Student: The target is the cobalamin import ATP-binding protein BtuD from Euryarchaeota.

Target sequence: MILNVKCASFSYDGITKQFEDVSLSLRRGEVLSLLGRNGTGKSTLIKCILNILTLQKGEVEINGRRVSSMRPDEVAREVGYVPQGHRSVFPFSALDFVLMGRAPHISTFSVPKEEDYEKADEAFARIGISHLREKPISEMSGGEAQMVMIARALAQEPSLLILDEPTSHLDIGNQMKVIATIDRLAADGIAILMCTHFPDHAFLVSHSAAILQDGRLIAKGPAEDVITKENLREAYGVDICVHYIEEAGRTVCIPINPCGCRGKGEA

Starting nanobody sequence: QVQLQESGGGLVEAGGSLRLSCLGSGLTLRLVFMGWFRQAPGKEREFVASILTSGGSINYADSVKGRFTISRDNAKNTVYLQMSSLKPEDTAVYYCAGITPYGTEVWGQGTQVTVSS

The two are predicted to dock like this:
Amino acid sequence: MILNVKCASFSYDGITKQFEDVSLSLRRGEVLSLLGRNGTGKSTLIKCILNILTLQKGEVEINGRRVSSMRPDEVAREVGYVPQGHRSVFPFSALDFVLMGRAPHISTFSVPKEEDYEKADEAFARIGISHLREKPISEMSGGEAQMVMIARALAQEPSLLILDEPTSHLDIGNQMKVIATIDRLAADGIAILMCTHFPDHAFLVSHSAAILQDGRLIAKGPAEDVITKENLREAYGVDICVHYIEEAGRTVCIPINPCGCRGKGEA
Amino acid sequence: QVQLQESGGGLVEAGGSLRLSCLGSGLTLRLVFMGWFRQAPGKEREFVASILTSGGSINYADSVKGRFTISRDNAKNTVYLQMSSLKPEDTAVYYCAGITPYGTEVWGQGTQVTVSS
Repeated sequence: MILNVKCASFSYDGITKQFEDVSLSLRRGEVLSLLGRNGTGKSTLIKCILNILTLQKGEVEINGRRVSSMRPDEVAREVGYVPQGHRSVFPFSALDFVLMGRAPHISTFSVPKEEDYEKADEAFARIGISHLREKPISEMSGGEAQMVMIARALAQEPSLLILDEPTSHLDIGNQMKVIATIDRLAADGIAILMCTHFPDHAFLVSHSAAILQDGRLIAKGPAEDVITKENLREAYGVDICVHYIEEAGRTVCIPINPCGCRGKGEA
Repeated sequence: QVQLQESGGGLVEAGGSLRLSCLGSGLTLRLVFMGWFRQAPGKEREFVASILTSGGSINYADSVKGRFTISRDNAKNTVYLQMSSLKPEDTAVYYCAGITPYGTEVWGQGTQVTVSS
């Protein structure tokens, strides 16, 4: 068990709970998707897992160690975190950003060594973005920048990767590149927690899923048992078709629309 | 939680100098990057200068090269911006920013610098 969240509860003011009695577990090579509407506490839960925020009740274990007993650099060596993306105003090259992932392995008064550059280059290669190495982040597309952020997290050499809304604000092509990258990293043995409000992306890449609503998990388990028409109606308030499409070779999660078929060309 | 607090802003005549300071506090996370940005009235926030914690890499915006110097005191978790040969165009709110080990951004409240002609 790489991640074990045990009966976790948290409140900013000590009174109104952001979430209560949340239990999740995640194994090596497993993709777990945490679903829910924006604002349901997903990012707050991530911060508690990282020990940035302190749980009121329960505990979090990473590789069998309580995060509350770990120094921040110890957590950062085990967990790679990719926060919800937005365009950075920082004028860094991709190499600069990815090397920041080595900080947990470098003492406060030291500089990166040859090994740290080797780990950065390995992360670039593993993601397939070595050609971006020298490119400023500010000149990248959102999809390219997202891949660099994943590479930065990989340079930490984590056993657990947490991705907060990794496909948000990307076009469909870049969304699929991120999904394919998640699938490949999990196949390589990394445990992945993906927080998303897109049921379709969760179904596409996840082994297991959980749905957070009103501060509680309303479902958890195998992705196909959690990501259902019934559960998605409860969580999102809309009817969603969950259906295997033979031509696509996959199951899709799409909103049911009473609007009839449109027979004209694309506008 | 890391908090950034700027100081040293004020009114100065063209050609003059100011030194800005940014103190990081709330110290469960060490910042891996610290730098300065500015926002003039009616304009977008722009990069000024930066320094990486590891490696000491320093970058400047072209508009300030040769006039501004960034430095850092890692023991105090403080970054400085020495500004000289100031121009009216340097008038802006100056923000300190940093990046945590997790790649998240931390911003200060800003300090006003006004350069009179």

Tutor: All the structures and effects we discuss are a model's predictions, plausible but not verified by measurement.

Student: Numbering sequentially along each chain, what do the nanobody mutations R30→Y and E105→F do?

Tutor: Together they are expected to reduce affinity, so the starting design remains the baseline. In CDR1, R30 lies against the target's T108, whereas tyrosine meets P72. In CDR3, phenylalanine rests on the target's F90, just as E105 does. Trading charges for rings may cost something, but the contacts don't reveal which mutation is responsible.

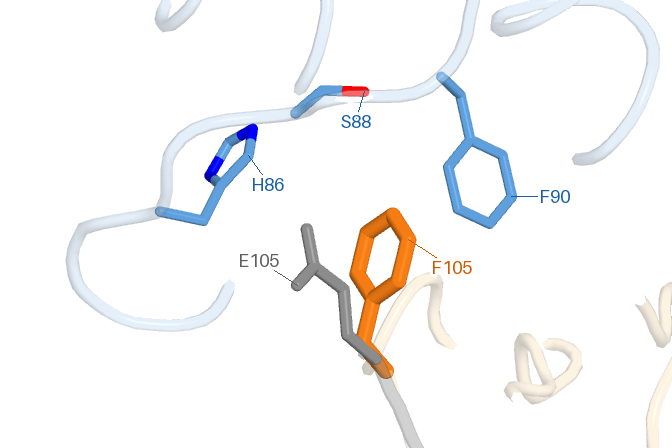
E105→F near the target's H86, S88 and F90, with the old side chain gray, the new one orange and target residues blue. Dashes in these pictures mark polar contacts in a single prediction; the text follows the consensus of the predictions, so the two can differ.

Student: What about T28→N?

Tutor: Predicted affinity hardly moves, and the baseline stays. Both small polar residues only graze the target's P72, which suggests that this spot at the rim contributes little.

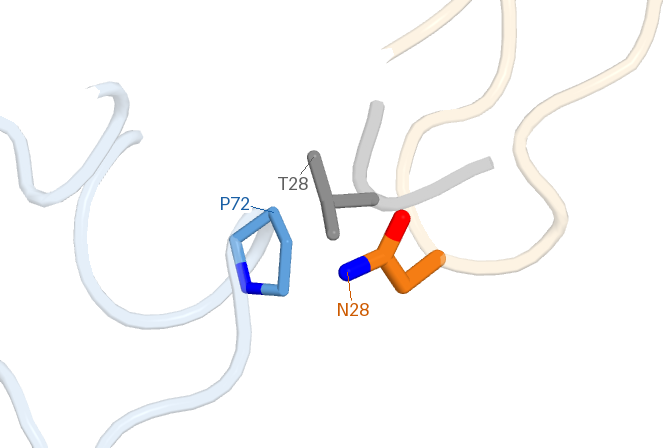
T28→N beside the target's P72.

Student: And F33→L with A97→V?

Tutor: The pair is expected to leave affinity about the same and isn't kept. Leucine in CDR1 retains phenylalanine's contacts with the target's F90, F92 and M100, and valine in CDR3 sits on F90 as alanine does. Nearby, the binder's F47 gains F90 and N59 gains F92, while I99 loses M100 and E105 loses F90. This hydrophobic patch seems to accept a rearranged set of nonpolar partners.

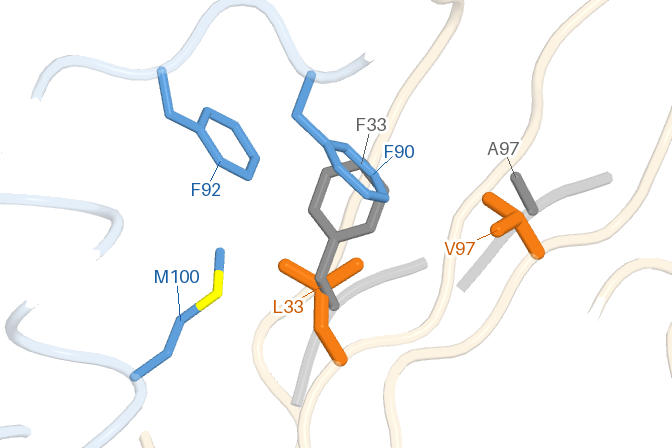
F33→L and A97→V with the target's F90, F92 and M100.

Student: How do I99→V and Y102→L fare in CDR3?

Tutor: We should expect them to reduce affinity, so both are dropped. I99 spans the target's F90, F92 and M100, but the shorter valine reaches only F90. Y102 nestles among L50, I52, A76 and Y81, with a backbone hydrogen bond to R152; leucine keeps only A76. The binder's T104 also leaves P83. Lost hydrophobic burial is a likely cause, though either mutation could be behind it.

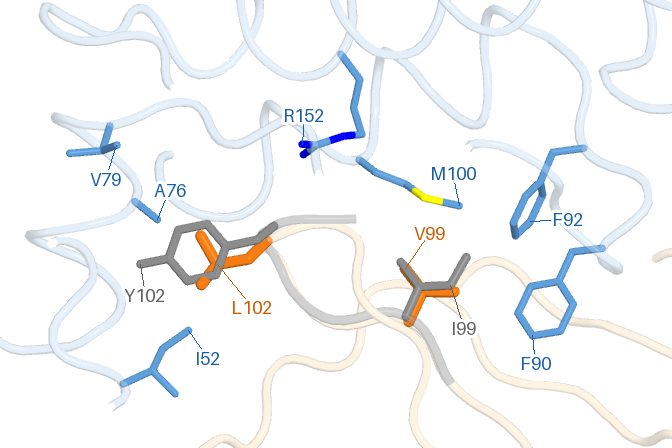
I99→V and Y102→L with the target's I52, A76, V79, F90, F92, M100 and R152.

Student: What happens with G55→L in CDR2?

Tutor: No real change in affinity is expected, and glycine stays. It only brushes the target's V111, while leucine reaches D96, L99 and P112. However, the binder's F33 loses M100, so the gain at the edge may be offset nearer the center.

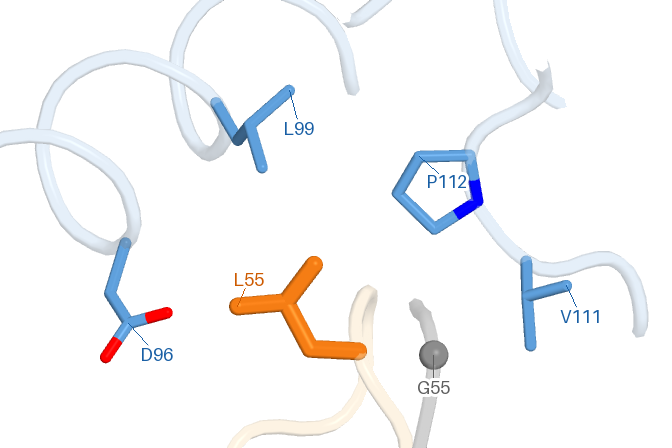
G55→L among the target's D96, L99, V111 and P112.

Student: And Y102→F?

Tutor: Affinity is predicted to hold steady, leaving the baseline as it is. Phenylalanine keeps tyrosine's packing and the backbone bond to the target's R152, and adds V75. The binder's T104 picks up Y81 too. The hydroxyl appears dispensable as long as the ring is there.

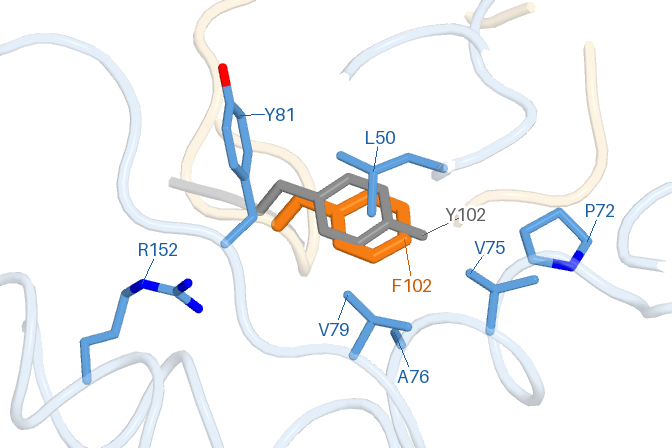
Y102→F with the target's L50, P72, V75, A76, V79, Y81 and R152.

Student: What comes of L52→M with E105→T?

Tutor: Expected affinity is much the same, so neither carries forward. The binder's L52, in CDR2, skims the target's D96 and M100, whereas methionine settles on P112. Threonine gives up glutamate's contact with F90 and just brushes V89. The binder's F47 and S50 move onto F90 as F33 leaves it, and Y102 loses the target's I52. These exchanges may simply cancel.

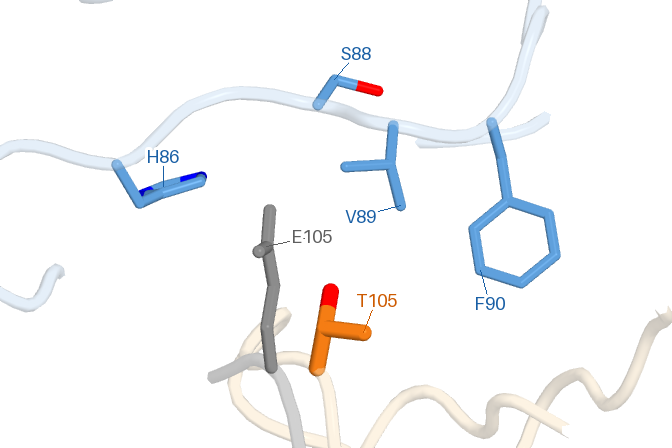
E105→T near the target's H86, S88, V89 and F90.

Student: How about Y102→N?

Tutor: That mutation is expected to reduce affinity, and tyrosine stays. Asparagine preserves the backbone bond to the target's R152 but loses the packing on L50, I52, A76 and Y81, and the binder's T104 slips off P83. A small polar side chain probably cannot fill this largely nonpolar pocket, and the backbone bond alone seems insufficient.

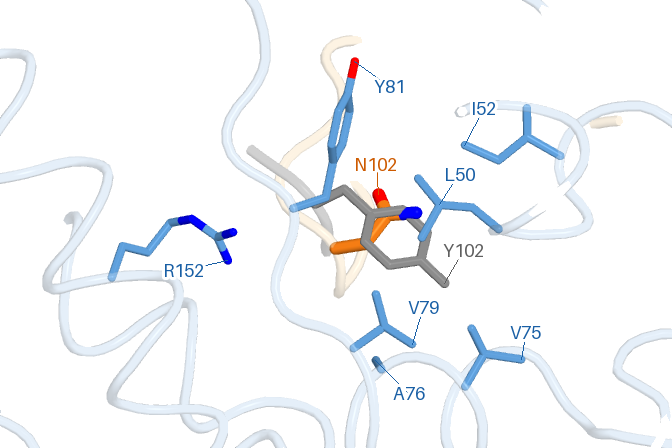
Y102→N with the target's L50, I52, V75, A76, V79, Y81 and R152.

Student: What do S54→G and I99→F do?

Tutor: They come out level with the baseline in predicted affinity and are set aside. Serine and glycine both make only glancing contacts around the target's S110. Phenylalanine keeps isoleucine's hold on F90, F92 and M100 and extends to F97, while the binder's L52 gains P112. There is apparently room for a ring at 99, but the added contact brings no evident benefit in this pairing.

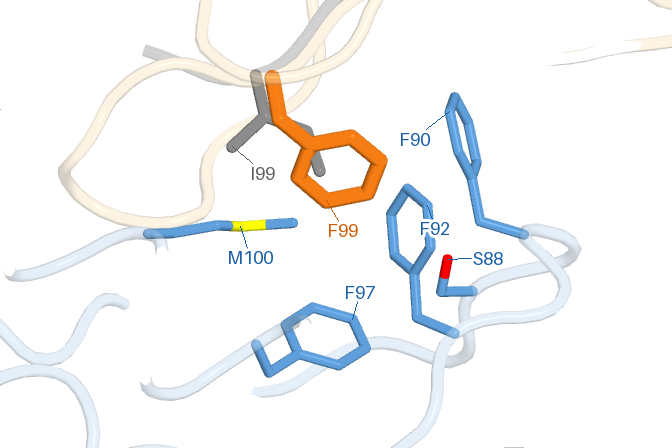
I99→F with the target's S88, F90, F92, F97 and M100.

Student: And S50→D with L52→I, both in CDR2?

Tutor: Affinity is expected to be essentially unchanged, so the baseline stands. The binder's S50 has no lasting contact, and aspartate only grazes the target's P91 and F92, which offer its charge no partner. Isoleucine rests on F92, where leucine merely skims D96 and M100. That is a suitable nonpolar match, but the pair shows no net gain.

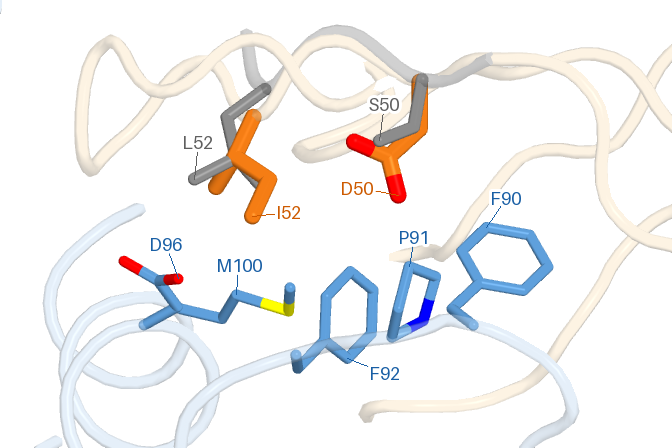
S50→D and L52→I with the target's F90, P91, F92, D96 and M100.

Student: What about P101→I in CDR3?

Tutor: This is expected to enhance affinity, and the design becomes the new baseline. Proline's contribution is a backbone hydrogen bond to the target's R152. Isoleucine keeps it and also packs against D73, A76 and P104. CDR1 engages differently as well: the binder's L29 meets the target's I52, and R30 forms a salt bridge with D73 and leans on A103. The branched side chain probably fills space that proline leaves open, and may help seat the neighboring loop.

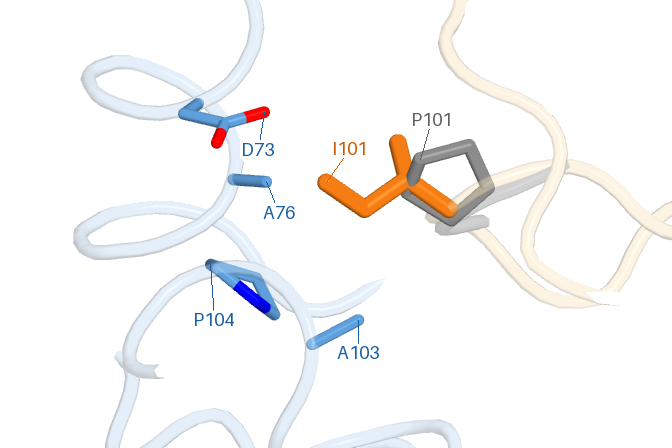
P101→I among the target's D73, A76, A103 and P104.

Student: On that baseline, what do I99→L and T104→L do?

Tutor: The predictions show no appreciable shift in affinity, so neither is adopted. Leucine at 99 covers the same target residues, F90, F92 and M100, and leucine at 104 lies on Y81 and P83 as threonine does. The binder's Y102 gains Q156 but loses a hydrogen bond it makes to the A76 backbone in this baseline. Both mutations seem to reproduce the existing packing.

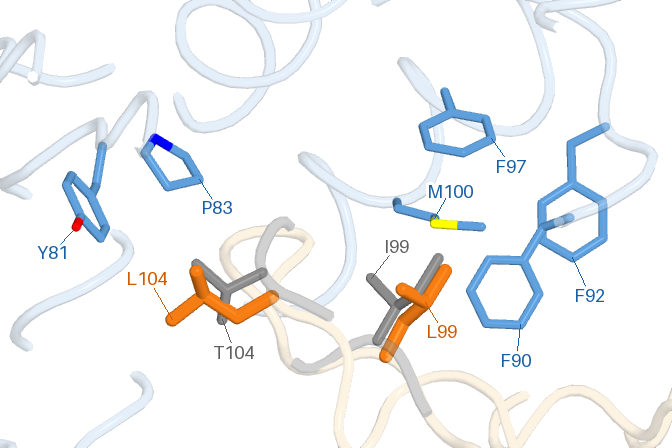
I99→L and T104→L with the target's Y81, P83, F90, F92, F97 and M100.

Student: And L29→Y in CDR1?

Tutor: Expect similar affinity; leucine is retained. Tyrosine keeps the contact with the target's I52 and adds P72. Meanwhile, the binder's Y102 switches its hydrogen bond from the backbone of A76 to that of L50 and loses Y81. The larger ring may gain surface only by nudging its neighbor.

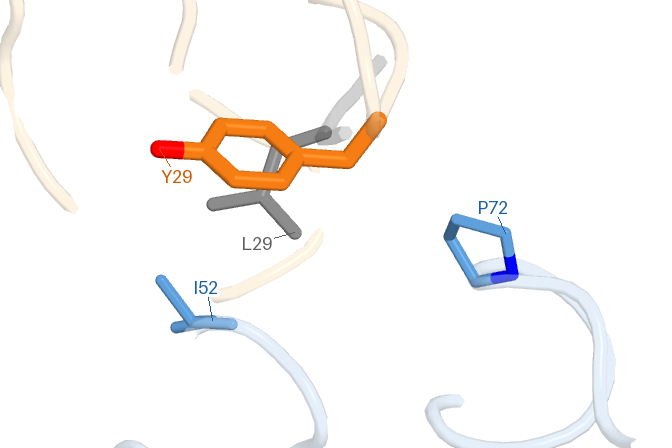
L29→Y beside the target's I52 and P72.

Student: What about F33→W with Y102→F?

Tutor: The combination is expected to enhance affinity, and both mutations join the baseline. F33 by now touches the target's F90 and F92, and the broader tryptophan reaches M100 too. F102 gives up the hydroxyl's bond to the A76 backbone, keeps the pocket contacts and the backbone bond to R152, and adds V75. Fuller nonpolar packing is a plausible explanation. Y102→F alone is neutral on the starting design, which hints at tryptophan, but the baseline differs and F33→W is never tried alone, so the pair shares the credit.

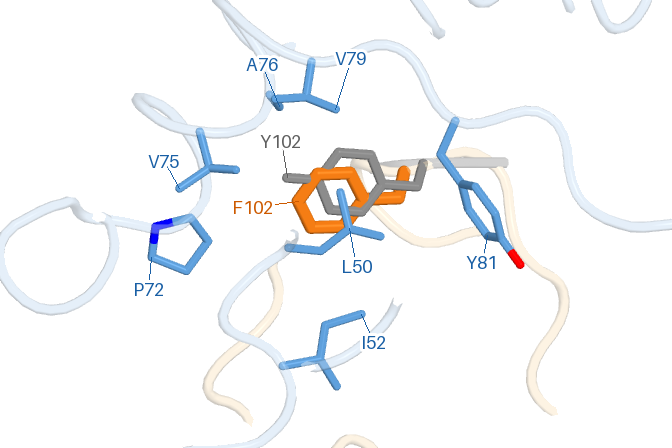
Y102→F with the target's L50, I52, P72, V75, A76, V79 and Y81.

Student: Which design is best overall?

Tutor: The one carrying F33→W, P101→I and Y102→F. It is expected to enhance affinity greatly over the start, and its interface is predicted with confidence.

Its sequence is: QVQLQESGGGLVEAGGSLRLSCLGSGLTLRLVWMGWFRQAPGKEREFVASILTSGGSINYADSVKGRFTISRDNAKNTVYLQMSSLKPEDTAVYYCAGITIFGTEVWGQGTQVTVSS

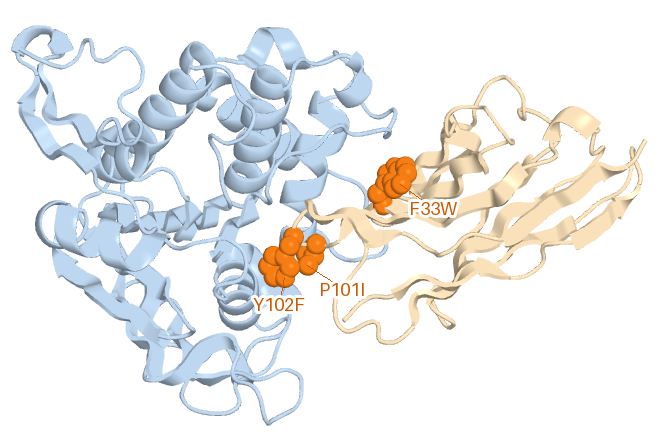
The whole final complex, with the target pale blue, the binder pale orange and side chains that differ from the start as orange spheres.

Student: So what does this target want from a binder?

Tutor: The predictions favor thorough nonpolar coverage of two neighboring areas. At the target's V89, F90, P91, F92 and M100, they favor a large hydrophobic residue at binder position 33, tryptophan in the best design, and isoleucine, leucine or phenylalanine at 99. A97 and the framework's F37, F47 and W107 complete that face.

At the pocket formed by the target's L50, I52, V75, A76 and Y81, they favor an aromatic ring at binder position 102, with its backbone bonded to R152. Beside it, they favor isoleucine at 101, against the target's A76, A103 and P104, in a design where the binder's R30 pairs with D73.

Avoid a small polar residue at 102, and be wary of shrinking 99 and 102 together or replacing both R30 and E105 with aromatics. The mutations tried at binder positions 28 and 29 and in CDR2 bring no predicted gain, even when they add contacts.